Reading a nanobody against the DNA recombination-mediator protein A, one mutation at a time

The target is the bacterial DNA recombination-mediator protein A, and the binder is a nanobody, with residues numbered sequentially along each chain.

Target sequence: MEISYLKQYNSNYPLALTQRLSSNAPESISAIGNLDILRNRKIGLFCSVKCPGHLILKAYDLAQALRQDNITVISGFQSPVERDCLNILLRGSQPIIICLARSMENMRLKSEYKKPLSDGCLLLLSPFINKPIRPTTATTIYRNRIVASLADSIVIIHAEPNGRIEQLSHEISAWQKPLYTFESSANDNLIGIGAKSLSIDKLSGYE

Starting nanobody sequence: QVQLVESGGGLVQPGRSLRLSCAASGYTLSSSINAWYRQAPGKQRELVASIIVSGRTKYADSVKGRFTISRDNGKNTVYLQMNSLKPEDTAVYYCNVGGNRYWGQGTQVTVSS

Predicted starting complex, target first:
């Protein structure tokens, strides 16, 4: 396992971070894996911890379609539905970016990441250099802003009303970044701010 | 500025072969997933074959055993060898790199008696 560092003002640092976060952009990002995945078109994936069952099923169908169409997915993969989607995606060979809410300090690499890393299909990122060694609410919120900044378009499976993902959705909308969700009364808060209806059949064409 | 230039398409009789090429500039093919997609008139674009950084390949069920994707890192070029062509292989074939970020303009393959 070899950790690389992407330092602000070096040519390998993603411009999307400084453009979206300005002075809040991290000075350095630690990385394990294939850095070239950052050049890919990326779909960001989010879901609140609480998620209605019918949207969970749609999320699994989405993850299978993303896998089949070789679409690069970036996420924290921390909430239950996000983790389930990661398990589905790891069965494929499409590129994946996992953004951590903790530093890589003393981190053990999960065994299921080893083959995708050696295949050049996985990139782990952290905006945290030395600490924390465990995710916190604050680092999770910041990590989600990093994911949203790096993604070219965003899919939110469900955002609990007045929760952290809904708050993030307002920032995504203010950036005028393409935002998609599933049509459901449970997602009226997202539709109300302009989220477009997701079509699984058209994933390779999304901007 | 990434450019992908496809070549090798054409009109062929069923059972014959074609080799498509995609030469890349501004992008190193060996460091990412490379793919061939195709789109027939009135149909959705579909993945035909892909090759990842380690060289492992994946194929649509409809082309397994007939098509082979390969990459020449020295020429920064990805190929699709298409054998035993059938009329249902008729489509515009597109080279794709960067996880659907960069697309060639497409090359027409027509299989017809």

Every structure and every change in binding described here comes out of a computational model; none of it was measured in a lab.

The first design takes the starting nanobody and makes one mutation, R101H. After R101H, the binder is predicted to hold on to the target far more loosely than the best design so far does, so the starting sequence stays. R101 sits in CDR3, where its side chain hydrogen-bonds to the backbone of the target's R39 and N40, packs against N40 and R41, and forms a salt bridge with D152. With H101 the model finds no placement it trusts. Histidine is shorter and mostly uncharged at neutral pH, so it probably can't replace that salt bridge.

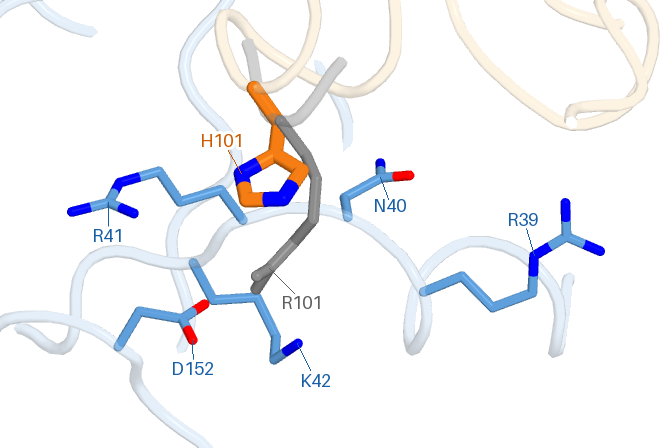
R101H in close-up, with the old side chain in gray, the new one in orange and the target's R39, N40, R41, K42 and D152 in blue. Each close-up shows one of several predicted models, with close polar atoms joined by dashes; the description keeps to bonds found in a majority of the models.

Quick pass on G26P: it seems close to binding-neutral in the model, and the starting sequence is kept. G26 is in CDR1, and its backbone hydrogen-bonds to the target's R39. P26 has no steady contact with the target at all. Since losing that bond costs so little in the prediction, it probably contributes little on its own.

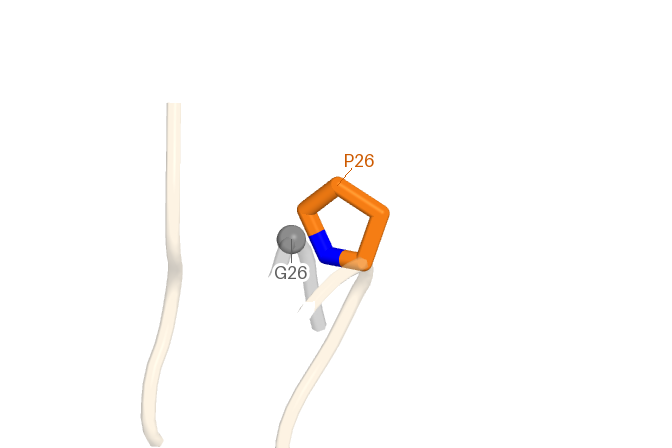
G26P in close-up, with no target residue near enough to be drawn.

For I33Y, the model expects binding to fall sharply, and the mutation is dropped. I33, in CDR1, is a mid-sized greasy side chain that packs against the target's N70 and P95. Tyrosine is larger and carries a polar hydroxyl, and the model can't place the complex with confidence once it is there. The likely problem is bulk, polarity or both in a spot that isoleucine fills well.

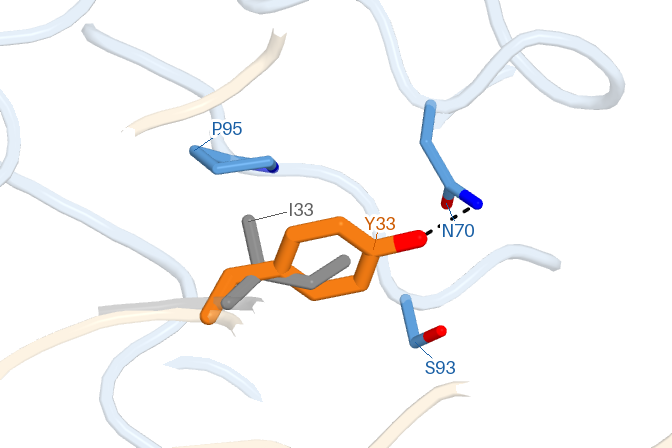
I33Y in close-up, with the target's N70, S93 and P95.

Here's my read on I33V, at the same CDR1 position: probably a large loss in affinity, going by the prediction, so I33 remains. Valine is just as greasy as isoleucine but one carbon smaller. Even so, the model loses its confident pose, and with it the packing on the target's N70 and P95. Greasiness alone doesn't seem to be enough here; the side chain's size probably matters too.

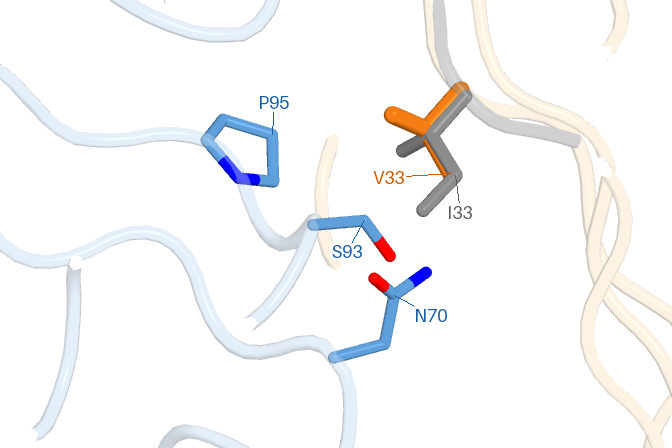
I33V in close-up, with the target's N70, S93 and P95.

Grafting R56Y onto the best design so far greatly loosens its predicted grip on the target, and the mutation goes no further. R56 is in CDR2, where it makes a salt bridge with the target's D119 while sitting rather close to K115, which has the same charge. Tyrosine takes away that awkward neighbor but also the positive charge that D119 pairs with. The model no longer settles on a reliable pose, which suggests the salt bridge is worth more than the nearby repulsion costs.

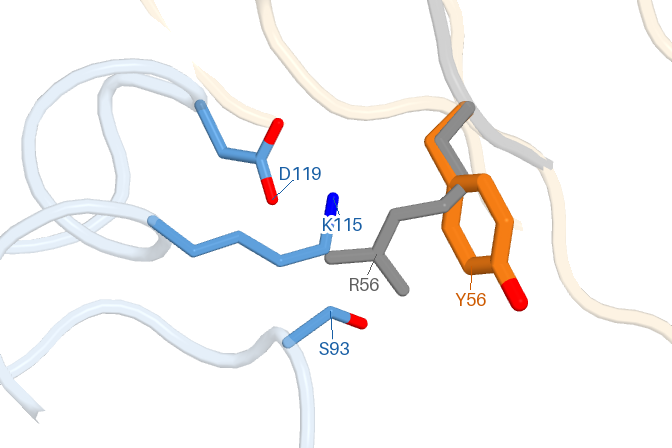
R56Y in close-up, laid onto the earlier design's pose, with the target's S93, K115 and D119.

Per the model, G99I probably impairs recognition of the target severely, so G99 stays. This CDR3 glycine lies right beside the target, only brushing N40, R41, N70 and T72. Isoleucine puts a bulky, greasy side chain into mostly polar surroundings, and the predicted pose falls apart. Either its size or its lack of polar groups could be to blame.

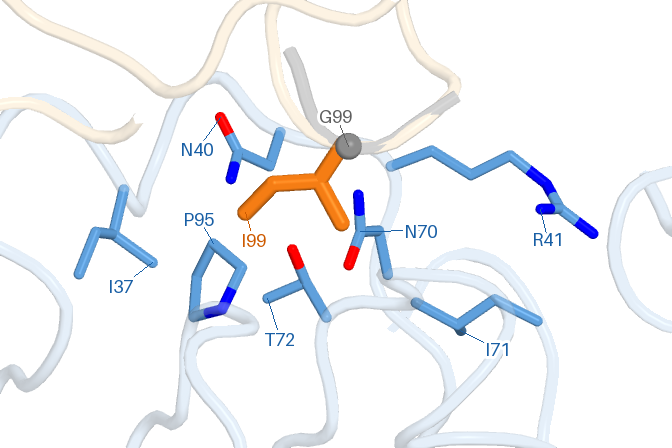
G99I in close-up, laid onto the earlier design's pose, with the target's I37, N40, R41, N70, I71, T72 and P95.

After R101K, the binder is expected to hold on to the target far more loosely than the best design so far does, and R101 is retained. This mutation keeps the positive charge in CDR3, yet the model still has no pose it believes in. Lysine offers a single charged nitrogen, while arginine's broader group can make several hydrogen bonds at once. That probably matters where one side chain serves the backbone of the target's R39 and N40 as well as D152.

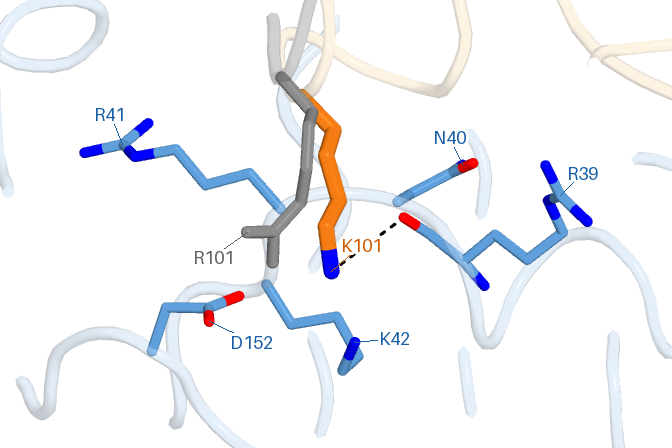
R101K in close-up, with the target's R39, N40, R41, K42 and D152.

Quick pass on R101N: it seems to hurt binding badly, according to the prediction, and it isn't kept. Asparagine can hydrogen-bond, but it is much shorter than arginine and has no charge to pair with the target's D152. Once again the model can't commit to a pose. A polar side chain by itself is apparently no substitute at this CDR3 position.

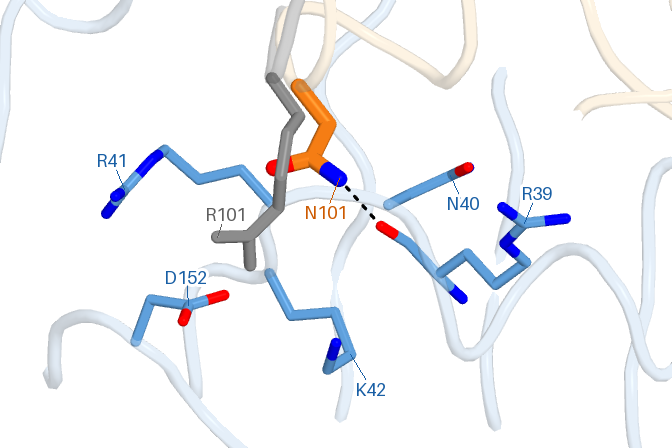
R101N in close-up, with the target's R39, N40, R41, K42 and D152.

For K58V, the model expects binding to drop a long way, so K58 stays in place. K58 belongs to CDR2 and hydrogen-bonds to the target's N70. Valine is greasy and short, with nothing in its side chain to make that bond, and no dependable pose comes back. The lost polar contact is the simplest explanation, though one hydrogen bond may not account for a drop this large.

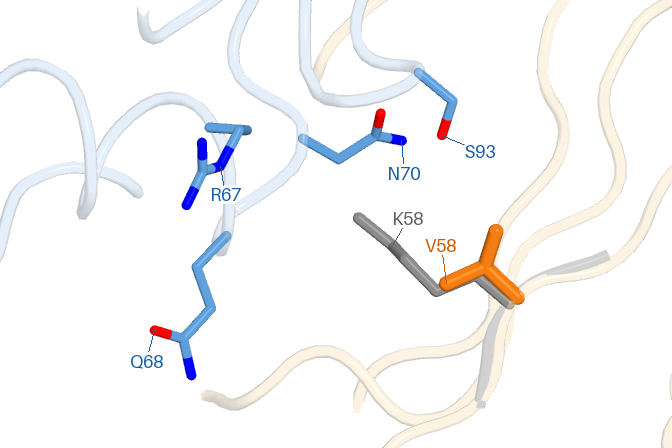
K58V in close-up, with the target's R67, Q68, N70 and S93.

Here's my read on N100R: probably a gain in affinity, as the model sees it, so this mutation is carried forward. N100, in CDR3, only grazes the target's R41, D69, N70, I71 and S204. R100 reaches further, packing on I71 and S204 and hydrogen-bonding to the backbone of L203 and S204. The longer side chain probably helps by turning a loose brush into real contact.

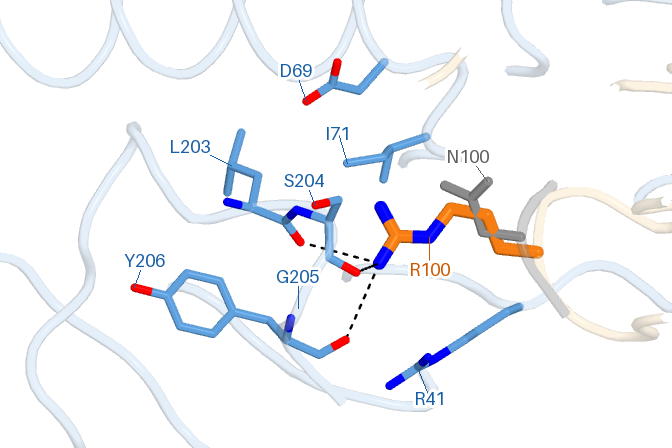
N100R in close-up, with the target's R41, D69, I71, L203, S204, G205 and Y206.

Grafting R100G onto the best design so far, which now carries N100R, loosens its predicted grip on the target by a wide margin. R100 is kept. Glycine has no side chain, so the packing on the target's I71 and S204 and the hydrogen bonds to L203 and S204 all go, leaving a faint touch on R41. The binder's R101 also stops packing on the target's N40, so the damage may spread along the CDR3 loop.

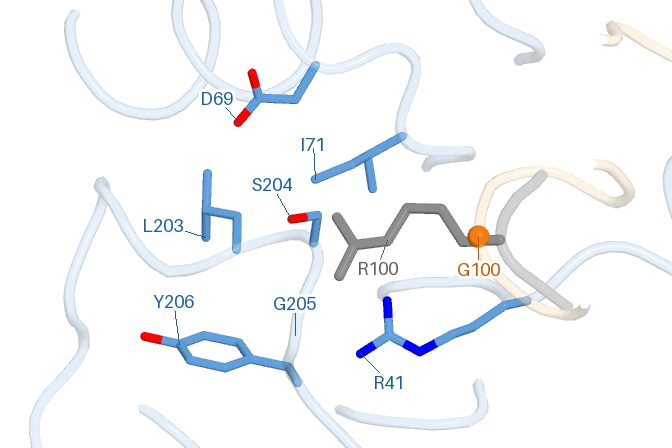
R100G in close-up, with the target's R41, D69, I71, L203, S204, G205 and Y206.

Per the model, S32G probably enhances recognition of the target, and it joins N100R in the best design so far. Position 32 is in CDR1 and has little direct contact either way: S32 grazes the target's N40, and G32 grazes D36. The clearer change is next door, where the binder's Y27 gains a hydrogen bond to D36. That may be part of the benefit, but the contacts don't fully explain it, especially as the binder's R101 now sits near the like-charged R41 of the target.

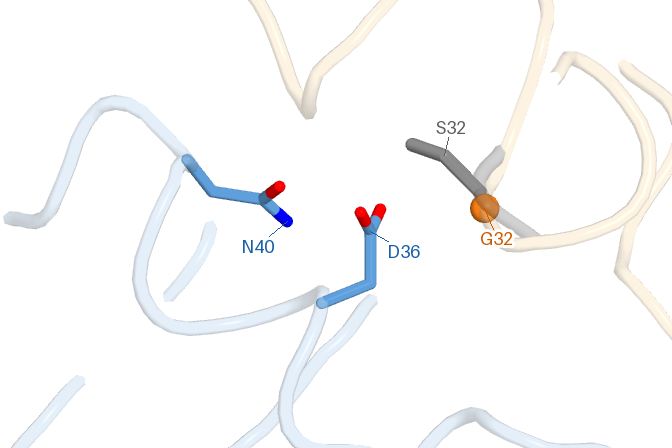
S32G in close-up, with the target's D36 and N40.

After R56Q, the binder is predicted to hold on to the target more loosely than the best design so far does, so R56 stays. Glutamine is polar and fairly long, but uncharged. In CDR2 it only skims the target's S93, K115 and D119, and the salt bridge with D119 is gone. As with tyrosine here, the missing positive charge is the likeliest reason.

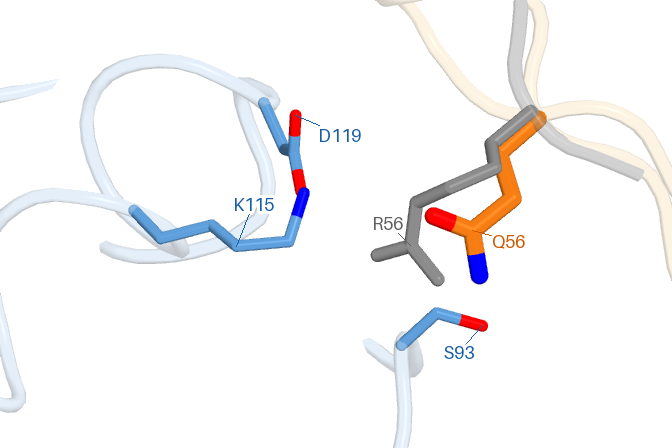
R56Q in close-up, with the target's S93, K115 and D119.

Quick pass on R100N, which puts the original CDR3 residue back alongside G32: it seems to hurt binding in the model, and R100 remains. N100 returns to light touches on the target's R41, D69, N70, I71 and S204, without arginine's packing or its hydrogen bond to the S204 backbone. The binder's Y27 also loses its bond to the target's D36. Asparagine's shorter reach is the probable cause.

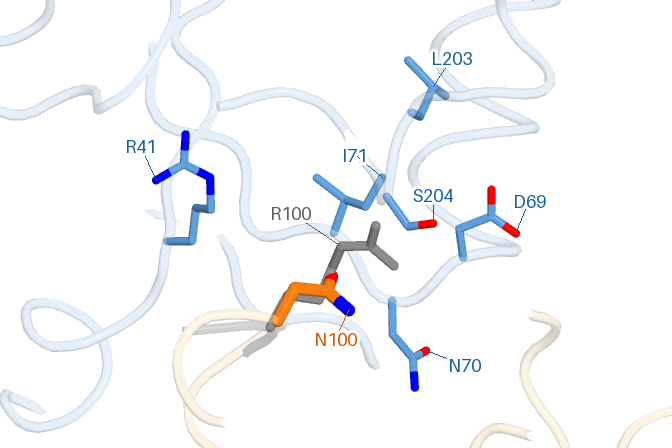
R100N in close-up, with the target's R41, D69, N70, I71, L203 and S204.

For S31V, the model expects binding to fall, and the mutation is left out. S31 sits in CDR1, its backbone hydrogen-bonded to the target's N34 and its side chain bonded to D36. V31 keeps the backbone bond and still packs on D36, but its greasy side chain can't hydrogen-bond to that acid. In CDR3, G98 loses its backbone bond with the target's R41 and R100 its packing on S204, so the cost may not be purely local.

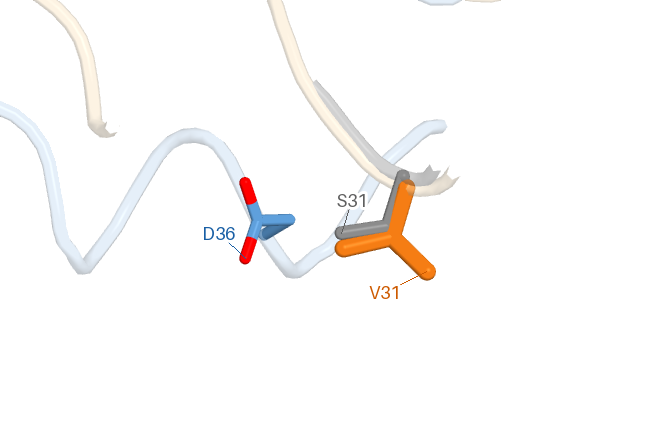
S31V in close-up, with the target's D36.

Here's my read on I33H: probably a loss in affinity, by the model's reckoning, so I33 holds its place in CDR1. Histidine does find new partners, hydrogen-bonding to the backbone of the target's S93 and packing on P95 and C121. But it gives up the packing on N70, and the binder's S50 and K58 both lose their hydrogen bonds to N70. A polar ring probably fits this spot less well than a compact greasy side chain.

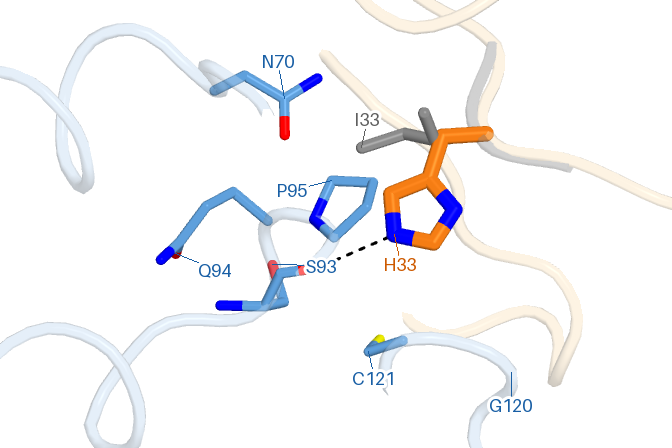
I33H in close-up, with the target's N70, S93, Q94, P95, G120 and C121.

Grafting Y102Q onto the best design so far greatly loosens its predicted grip on the target, and Y102 is kept. This is a puzzling one, because Y102, near the end of CDR3, only grazes the target's R39. Glutamine is polar and lacks the aromatic ring, and the model can't find a convincing pose with it. The ring may help support the loop from within the binder, but the contacts don't show that.

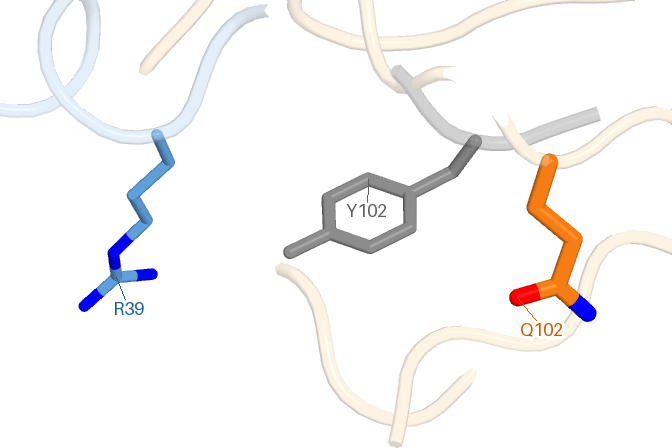
Y102Q in close-up, with the target's R39.

Per the model, G99S probably enhances recognition of the target, and it is carried forward with N100R and S32G. Where G99 only skimmed the target's N40, R41 and T72, S99 hydrogen-bonds to N40, T72 and the backbone of N70, and packs on N40. The binder's L47 also begins packing on the target's D69, while Y27 loses its hydrogen bond to D36. A small polar side chain probably suits these polar neighbors.

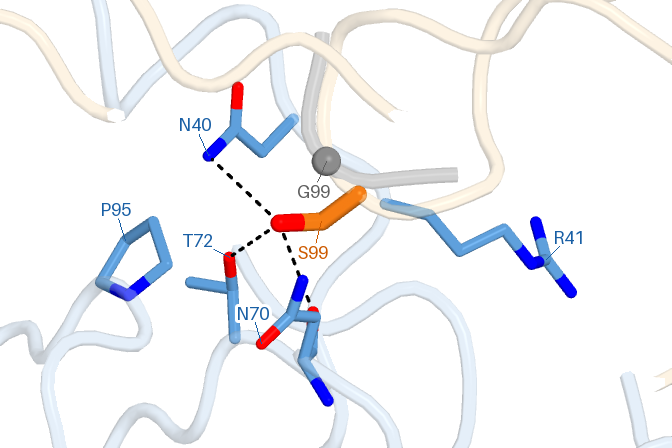
G99S in close-up, with the target's N40, R41, N70, T72 and P95.

That makes the best design overall the starting nanobody plus S32G, G99S and N100R, and the model ranks it far ahead of the start.

Final nanobody sequence: QVQLVESGGGLVQPGRSLRLSCAASGYTLSSGINAWYRQAPGKQRELVASIIVSGRTKYADSVKGRFTISRDNGKNTVYLQMNSLKPEDTAVYYCNVGSRRYWGQGTQVTVSS

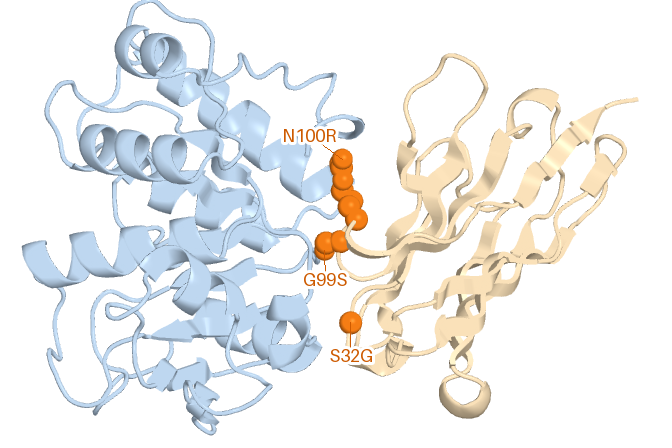
The whole final complex, with the target in pale blue, the binder in pale orange and the side chains that differ from the start as orange spheres.

So what does this target want from a binder? The predictions favor a CDR3 that is polar and positively charged. Position 101 needs arginine itself: lysine, histidine and asparagine all fail badly in the model. Position 100 also favors arginine, which reaches I71, L203 and S204 on the target and, in the final model, forms a salt bridge with D69. At 99, a small polar serine beats glycine, while bulky, greasy isoleucine is best avoided.

In CDR2, keep a positive charge at 56 to pair with the target's D119, and a side chain at 58 that can hydrogen-bond, as lysine does with N70. In CDR1, position 33 favors isoleucine over anything smaller, larger or more polar tried there, and position 31 favors a serine that can bond to D36. Glycine at 32 is predicted to help, for reasons that remain partly unclear. Y102 is worth leaving alone despite its slight contact, while G26 looks more tolerant, at least to proline in the starting design.